Researcher: The surface this antibody Fv covers is mainly two helical stretches and their adjoining loops on a SPOR domain-containing protein from Desulfovibrionaceae.

The target is: MPERPRWWVLALGGPYDPDDFDQREAVRVRLRQELLLQAIVPDEYVWVWDEENRAQLVLRVCPTRAAAESYAAYLTGRGVEVRVCRMQRE

The starting design is: VH: QVQLVQSGAEVKKPGSSVKVSCKASGGSFDKSGASWVRQAPGQGLEYLGWIILGFGTTKYNEKFKGRVTITADKSTSTAYMELSSLRSEDTAVYYCARTIIDDSNGSVLNEYWGQGTMVTVSS VL: DVVMTQSPLSLPVTLGQPASISCRSSQSVQFGAGDIRLYWFQQRPGQSPRRLIYKASNLDSGVPDRFSGSGSGTDFTLKISRVEAEDVGVYYCMQDYKFPPTFGQGTKLEIK

Modeller: All structures and outcomes here come from computation, with nothing measured experimentally. Numbering runs sequentially along each chain, and binder residues are marked heavy or light. Each design is built on and compared with the incumbent, the best so far.

Researcher: Heavy Lys31Ser and Ser104Ile replace residues that graze target Gln33 and Arg32, respectively. Should the pair be avoided?

Modeller: Yes, predicted binding drops. No reliable pose emerges, and such faint original contacts don't explain the loss.

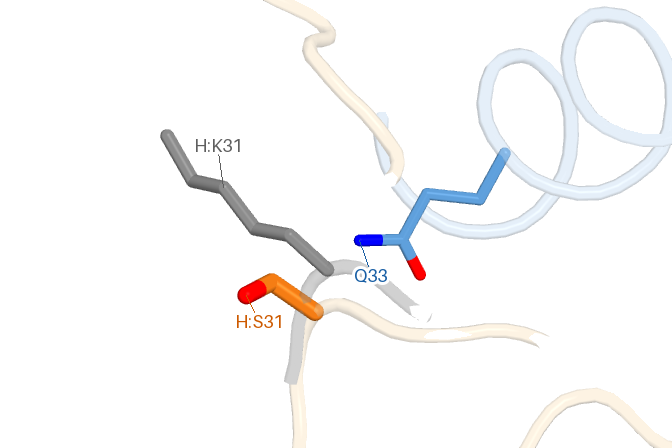
Heavy Lys31Ser beside target Gln33, with the old side chain gray, the new one orange and the target's residues blue. In every panel, a dashed line is a polar contact in that particular model; the text counts only contacts that most of the models share.

Researcher: Heavy Asp103 makes a salt bridge and a backbone hydrogen bond to target Arg32, while light Tyr97 rests on target Tyr74. Is heavy Asp103Glu with light Tyr97Ala favourable?

Modeller: It is predicted to be neutral, so the start stays. Heavy Glu103 finds no lasting partner, and light Ala97 only brushes the target. Neither original side chain seems indispensable.

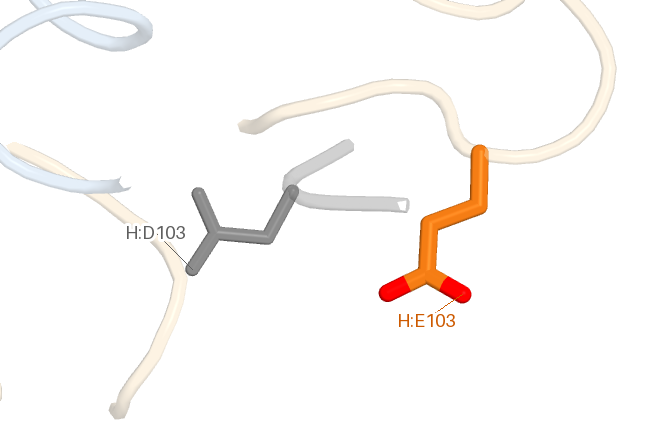
Heavy Asp103Glu, with the old binder laid onto the new pose and no target residue near enough to draw.

Researcher: Heavy Phe55 lies against target Val29 and Arg30, and heavy Ser104 skims target Arg32. What is the effect of heavy Phe55Ile with Ser104Gln?

Modeller: Negative, in the predictions. The binder has no convincing placement. The flat ring may cover this helix better than a branched side chain, though either substitution could be responsible.

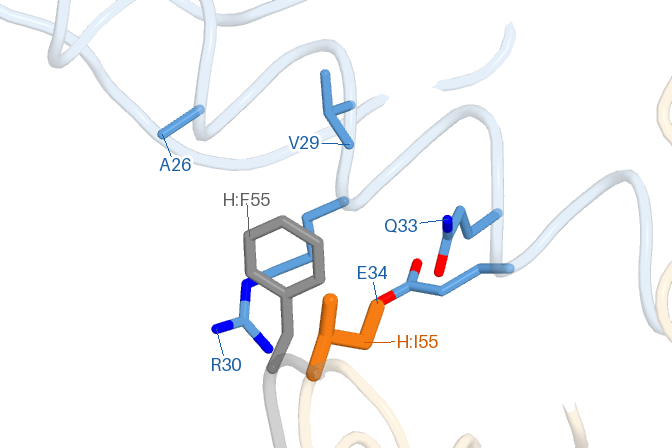
Heavy Phe55Ile with target Ala26, Val29, Arg30, Gln33 and Glu34.

Researcher: Next come heavy Ile52Leu, light Ala33Asp and light Phe99Lys. Heavy Ile52 sits on target Gln33, Glu34 and Leu37, light Ala33 has no stable contact, and light Phe99 hydrogen-bonds to target Gly77, backbone to backbone. Is this a worse binder than the incumbent?

Modeller: Yes, it is predicted to bind far worse. Without a dependable pose, I can't separate the two new light-chain charges from the reshaped heavy side chain.

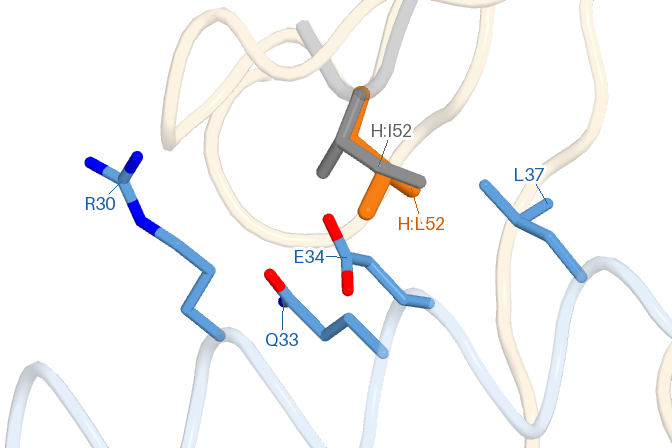
Heavy Ile52Leu with target Arg30, Gln33, Glu34 and Leu37.

Researcher: Heavy Ile52Tyr alters that same helix contact, and heavy Lys59Arg replaces a residue just reaching target Arg78 and Gly79. This design and the incumbent bind about equally: true or false?

Modeller: False; modelled binding is far worse, with no trustworthy pose. Tyrosine may be too bulky against the helix, but the arginine could contribute.

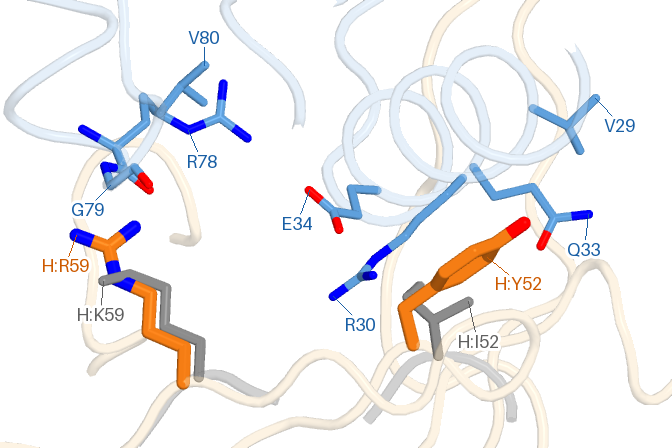
Heavy Ile52Tyr and Lys59Arg laid onto the earlier pose, with target Val29, Arg30, Gln33, Glu34, Arg78 and Gly79.

Researcher: Heavy Asp30 has a backbone hydrogen bond to target Gln33. Light Phe31 covers target Ser70, Tyr71 and Tyr74, and light Asp35 hydrogen-bonds to that last tyrosine. Does heavy Asp30Arg with light Phe31Leu and Asp35Ser disrupt association?

Modeller: Yes, association is predicted to suffer, and the pose is uncertain. A looser hold on the target's tyrosines is one possible cause.

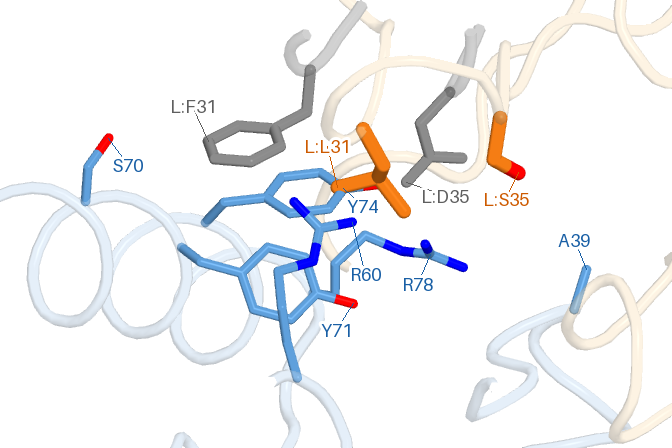
Light Phe31Leu and Asp35Ser laid onto the earlier pose, with target Arg60, Ser70, Tyr71 and Tyr74.

Researcher: Heavy Thr57 hydrogen-bonds to target Arg30 and Glu34. Light Arg37 bonds to target Tyr74 and the backbone of Gln38 and Ala39, but lies against the like-charged target Arg78. Should heavy Thr57Gln with light Arg37Tyr be avoided?

Modeller: Yes, computed binding drops sharply. No credible pose remains, perhaps because two hydrogen-bond networks are disturbed at once.

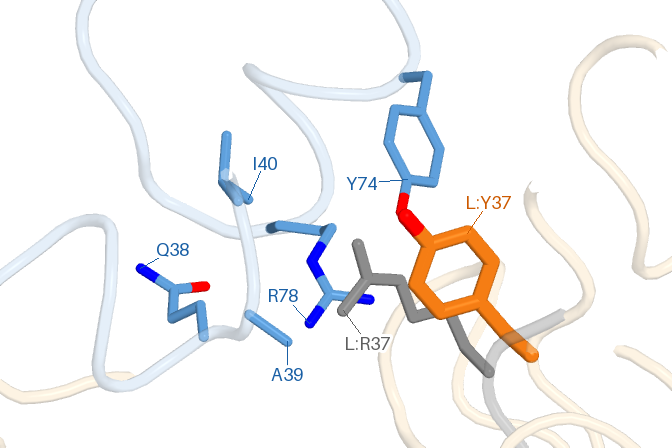
Light Arg37Tyr with target Gln38, Ala39, Ile40, Tyr74 and Arg78.

Researcher: Heavy Lys31His, Ile52Val and Asp103Glu change the residues that respectively graze target Gln33, cover target Gln33, Glu34 and Leu37, and pair with target Arg32. Is that favourable?

Modeller: Yes, it is predicted to be, and all three pass into the new incumbent. Heavy Val52 keeps target Glu34 and Leu37, heavy His31 makes only glancing contact, and heavy Glu103 has no steady partner. Heavy Lys59 gains hydrogen bonds to target Gln38 and the Arg78 backbone, so a shift in seating may help, though no single substitution earns the credit.

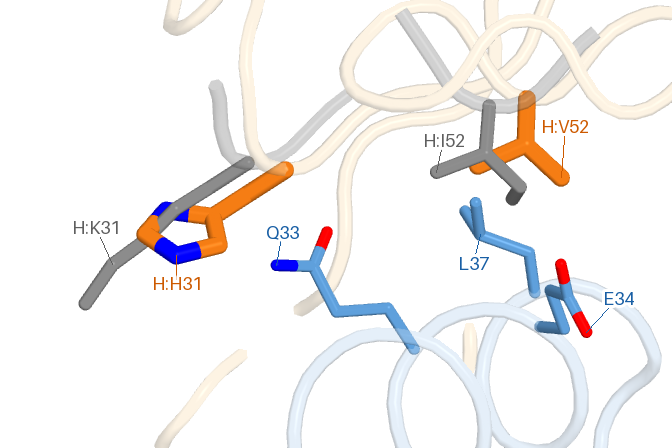
Heavy Ile52Val and Lys31His with target Gln33, Glu34 and Leu37.

Researcher: Heavy Ile101 leans on target Leu36 and Leu37, heavy Gly106 skims target Val41, and light Arg37 holds its hydrogen bonds. What do heavy Ile101Leu, heavy Gly106Glu and light Arg37Phe do to binding?

Modeller: Weaken it, by prediction. Heavy Leu101 keeps both leucine contacts, and heavy Glu106 gains a salt bridge to target Arg32 and a hydrogen bond to target Tyr45. However, light Phe37 meets target Tyr74 and Arg78 without hydrogen bonds, and light Asp35 leaves that tyrosine. Those losses may outweigh the gains.

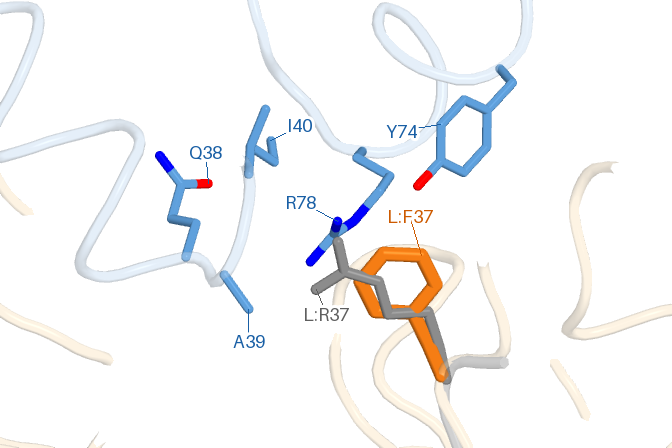
Light Arg37Phe with target Gln38, Ala39, Ile40, Tyr74 and Arg78.

Researcher: Light Asp35Ile and Tyr97Met replace two residues touching target Tyr74, the aspartate with a hydrogen bond. Is this design worse than the incumbent?

Modeller: Yes, it is expected to bind worse. Both new side chains still touch the tyrosine, but that bond goes, and heavy Lys59 and light Arg37 lose theirs to target Gln38. New bonds to target Arg78 and Leu36 apparently don't compensate.

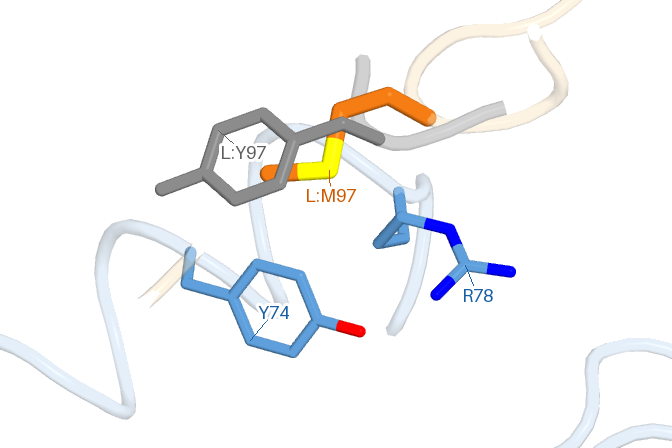
Light Tyr97Met with target Tyr74 and Arg78.

Researcher: Heavy His31 brushes target Gln33 and Leu37, and heavy Val52 rests on target Glu34 and Leu37. Heavy His31Lys with Val52Leu leaves binding about equal: true or false?

Modeller: False; predicted binding improves, and this becomes the incumbent, retaining heavy Glu103. Heavy Leu52 lies on target Gln33 and Glu34, heavy Phe55 reaches target Ala26, and heavy Thr99 regains target Leu37. Heavy Lys31 remains peripheral, so leucine's fit is the likelier cause, although it isn't isolated. The earlier loss with this leucine may therefore reflect its light-chain companions.

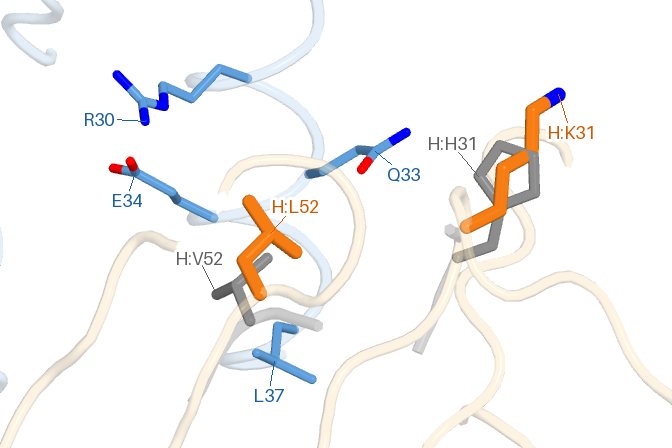
Heavy Val52Leu and His31Lys with target Arg30, Gln33, Glu34 and Leu37.

Researcher: Heavy Glu103 now forms a salt bridge with target Arg32 and touches target Leu36. Heavy Lys59 meets target Gly79, and heavy Ser107 grazes target Val41. Do heavy Lys59Gln, Glu103Tyr and Ser107Trp disrupt association?

Modeller: Yes, severely in the predictions, leaving no reliable pose. Removing a charge pair while crowding two large rings into one loop is a plausible reason.

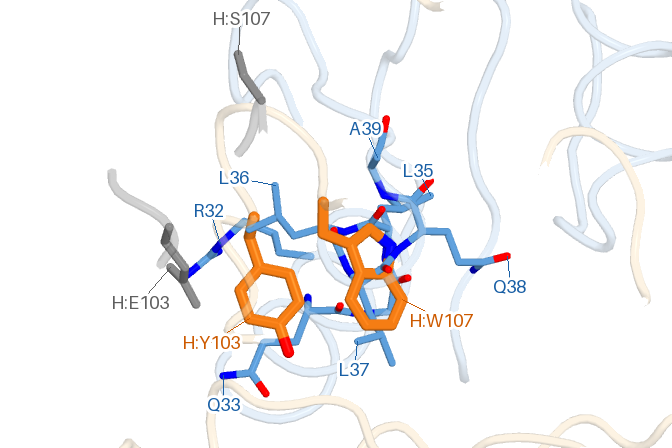
Heavy Glu103Tyr and Ser107Trp laid onto the earlier pose, with target residues Arg32 through Ala39.

Researcher: Heavy Lys31Thr changes a faint contact with target Gln33, and light Asp35Ile replaces a hydrogen-bond partner of target Tyr74. Should they be avoided?

Modeller: Not necessarily; computed binding is about the same, and the incumbent stays. Heavy Thr31 remains marginal, and light Ile35 lies against the tyrosine. Light Arg37 loses its bonds to the target backbone, possibly offset by heavy Ile101 and Leu109 settling on target Leu37.

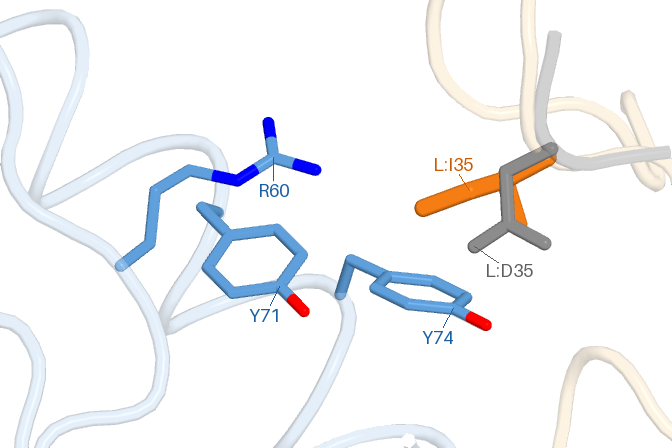
Light Asp35Ile with target Arg60, Tyr71 and Tyr74.

Researcher: Light Phe31 spans target Ser70, Tyr71 and Tyr74, while light Arg37 links target Gln38, Ala39, Tyr74 and Arg78. Is light Phe31Val with Arg37Gln favourable?

Modeller: No, it is predicted to be strongly unfavourable. Light Val31 misses the serine, and light Gln37 keeps only target Tyr74. The shorter side chains probably cover too little of this surface.

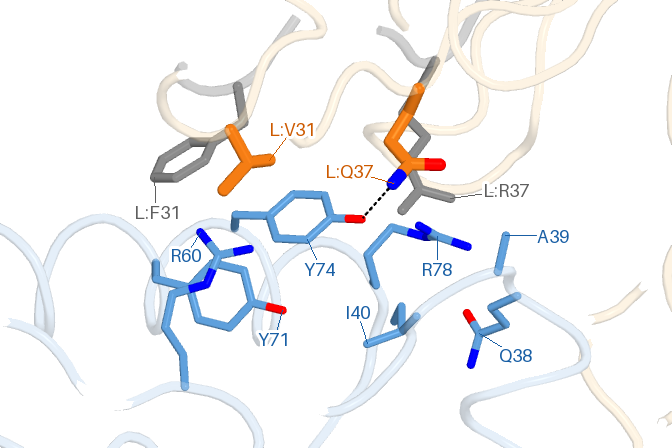
Light Arg37Gln and Phe31Val with target Gln38, Ala39, Tyr71, Tyr74 and Arg78.

Researcher: Heavy Ile100 has no persistent contact, heavy Gly106 skims target Leu36, Ala39 and Val41, and heavy Ser107 brushes that valine. What is the effect of heavy Ile100Val, Gly106Glu and Ser107Gly?

Modeller: Negative, as modelled. Heavy Glu106 rests on target Val41, heavy Gly107 hardly engages, and heavy Trp50 loses target Gln38. A carboxylate on a nonpolar patch, or altered loop flexibility, may be the cost.

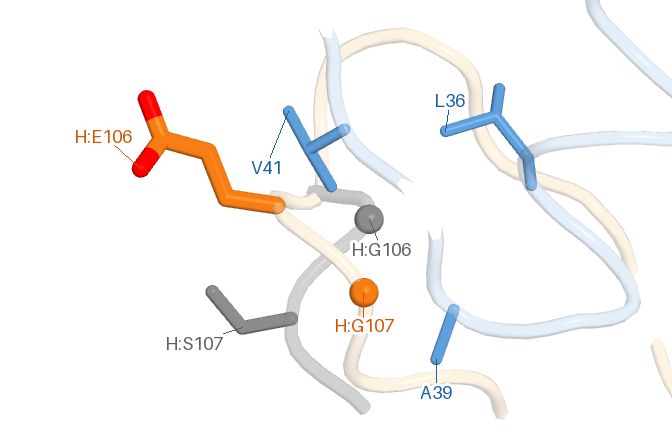
Heavy Gly106Glu and Ser107Gly with target Leu36, Ala39 and Val41.

Researcher: Heavy Thr57Ser, heavy Gly106Glu and light Arg37Trp replace the partner of target Arg30 and Glu34, that same glycine, and the arginine bonded to the target backbone. Is this design worse than the incumbent?

Modeller: Yes, predicted binding is weaker. Heavy Glu106 pairs with target Arg32, but heavy Ser57 scarcely reaches target Glu34. Light Trp37 bonds to target Tyr74 without the backbone links, and heavy Trp50 loses target Leu37 and Gln38. A loosened grip on that helix may explain it.

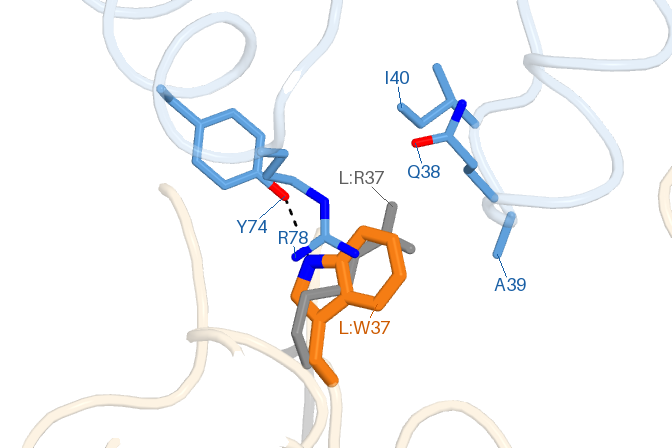
Light Arg37Trp with target Gln38, Ala39, Ile40, Tyr74 and Arg78.

Researcher: Which design is best overall?

Modeller: The incumbent, which differs from the start only by heavy Ile52Leu and Asp103Glu. It is predicted to bind far better than the start, with moderate confidence in its interface.

Its sequence is: VH: QVQLVQSGAEVKKPGSSVKVSCKASGGSFDKSGASWVRQAPGQGLEYLGWILLGFGTTKYNEKFKGRVTITADKSTSTAYMELSSLRSEDTAVYYCARTIIDESNGSVLNEYWGQGTMVTVSS VL: DVVMTQSPLSLPVTLGQPASISCRSSQSVQFGAGDIRLYWFQQRPGQSPRRLIYKASNLDSGVPDRFSGSGSGTDFTLKISRVEAEDVGVYYCMQDYKFPPTFGQGTKLEIK

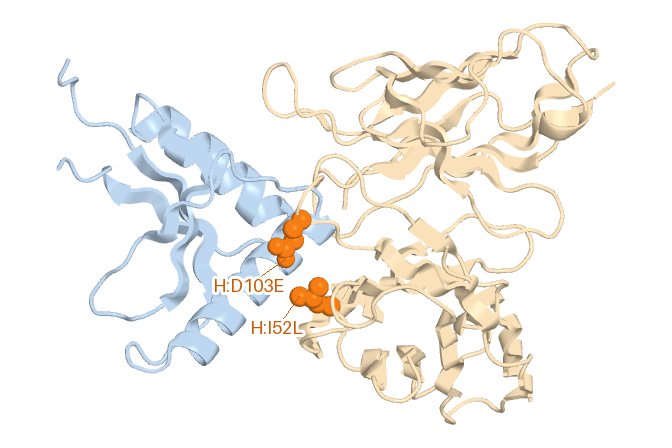
The whole final complex, with the target pale blue, the binder pale orange and side chains that differ from the start as orange spheres.

Researcher: What does this target want from a binder?

Modeller: Along the target helix from Ala26 to Gln38, the predictions favour nonpolar cover from aromatic heavy Trp50 and Phe55 and aliphatic heavy Leu52 and Ile101. Heavy Thr57 adds hydrogen bonds to target Arg30 and Glu34, and acidic heavy Glu103 pairs with target Arg32, though that bridge seems optional.

Around target Tyr74 and Arg78, they favour aromatic light Phe31, acidic light Asp96 and the long hydrogen-bond donor light Arg37. Heavy position 31 and light positions 35 and 97 tolerate change in some combinations.

They disfavour tyrosine at heavy 52, large rings at heavy 103 and 107, glutamate at heavy 106, and every tried replacement of heavy Phe55, heavy Thr57, light Phe31 or light Arg37. These substitutions all come in groups, so each single-position preference remains an inference.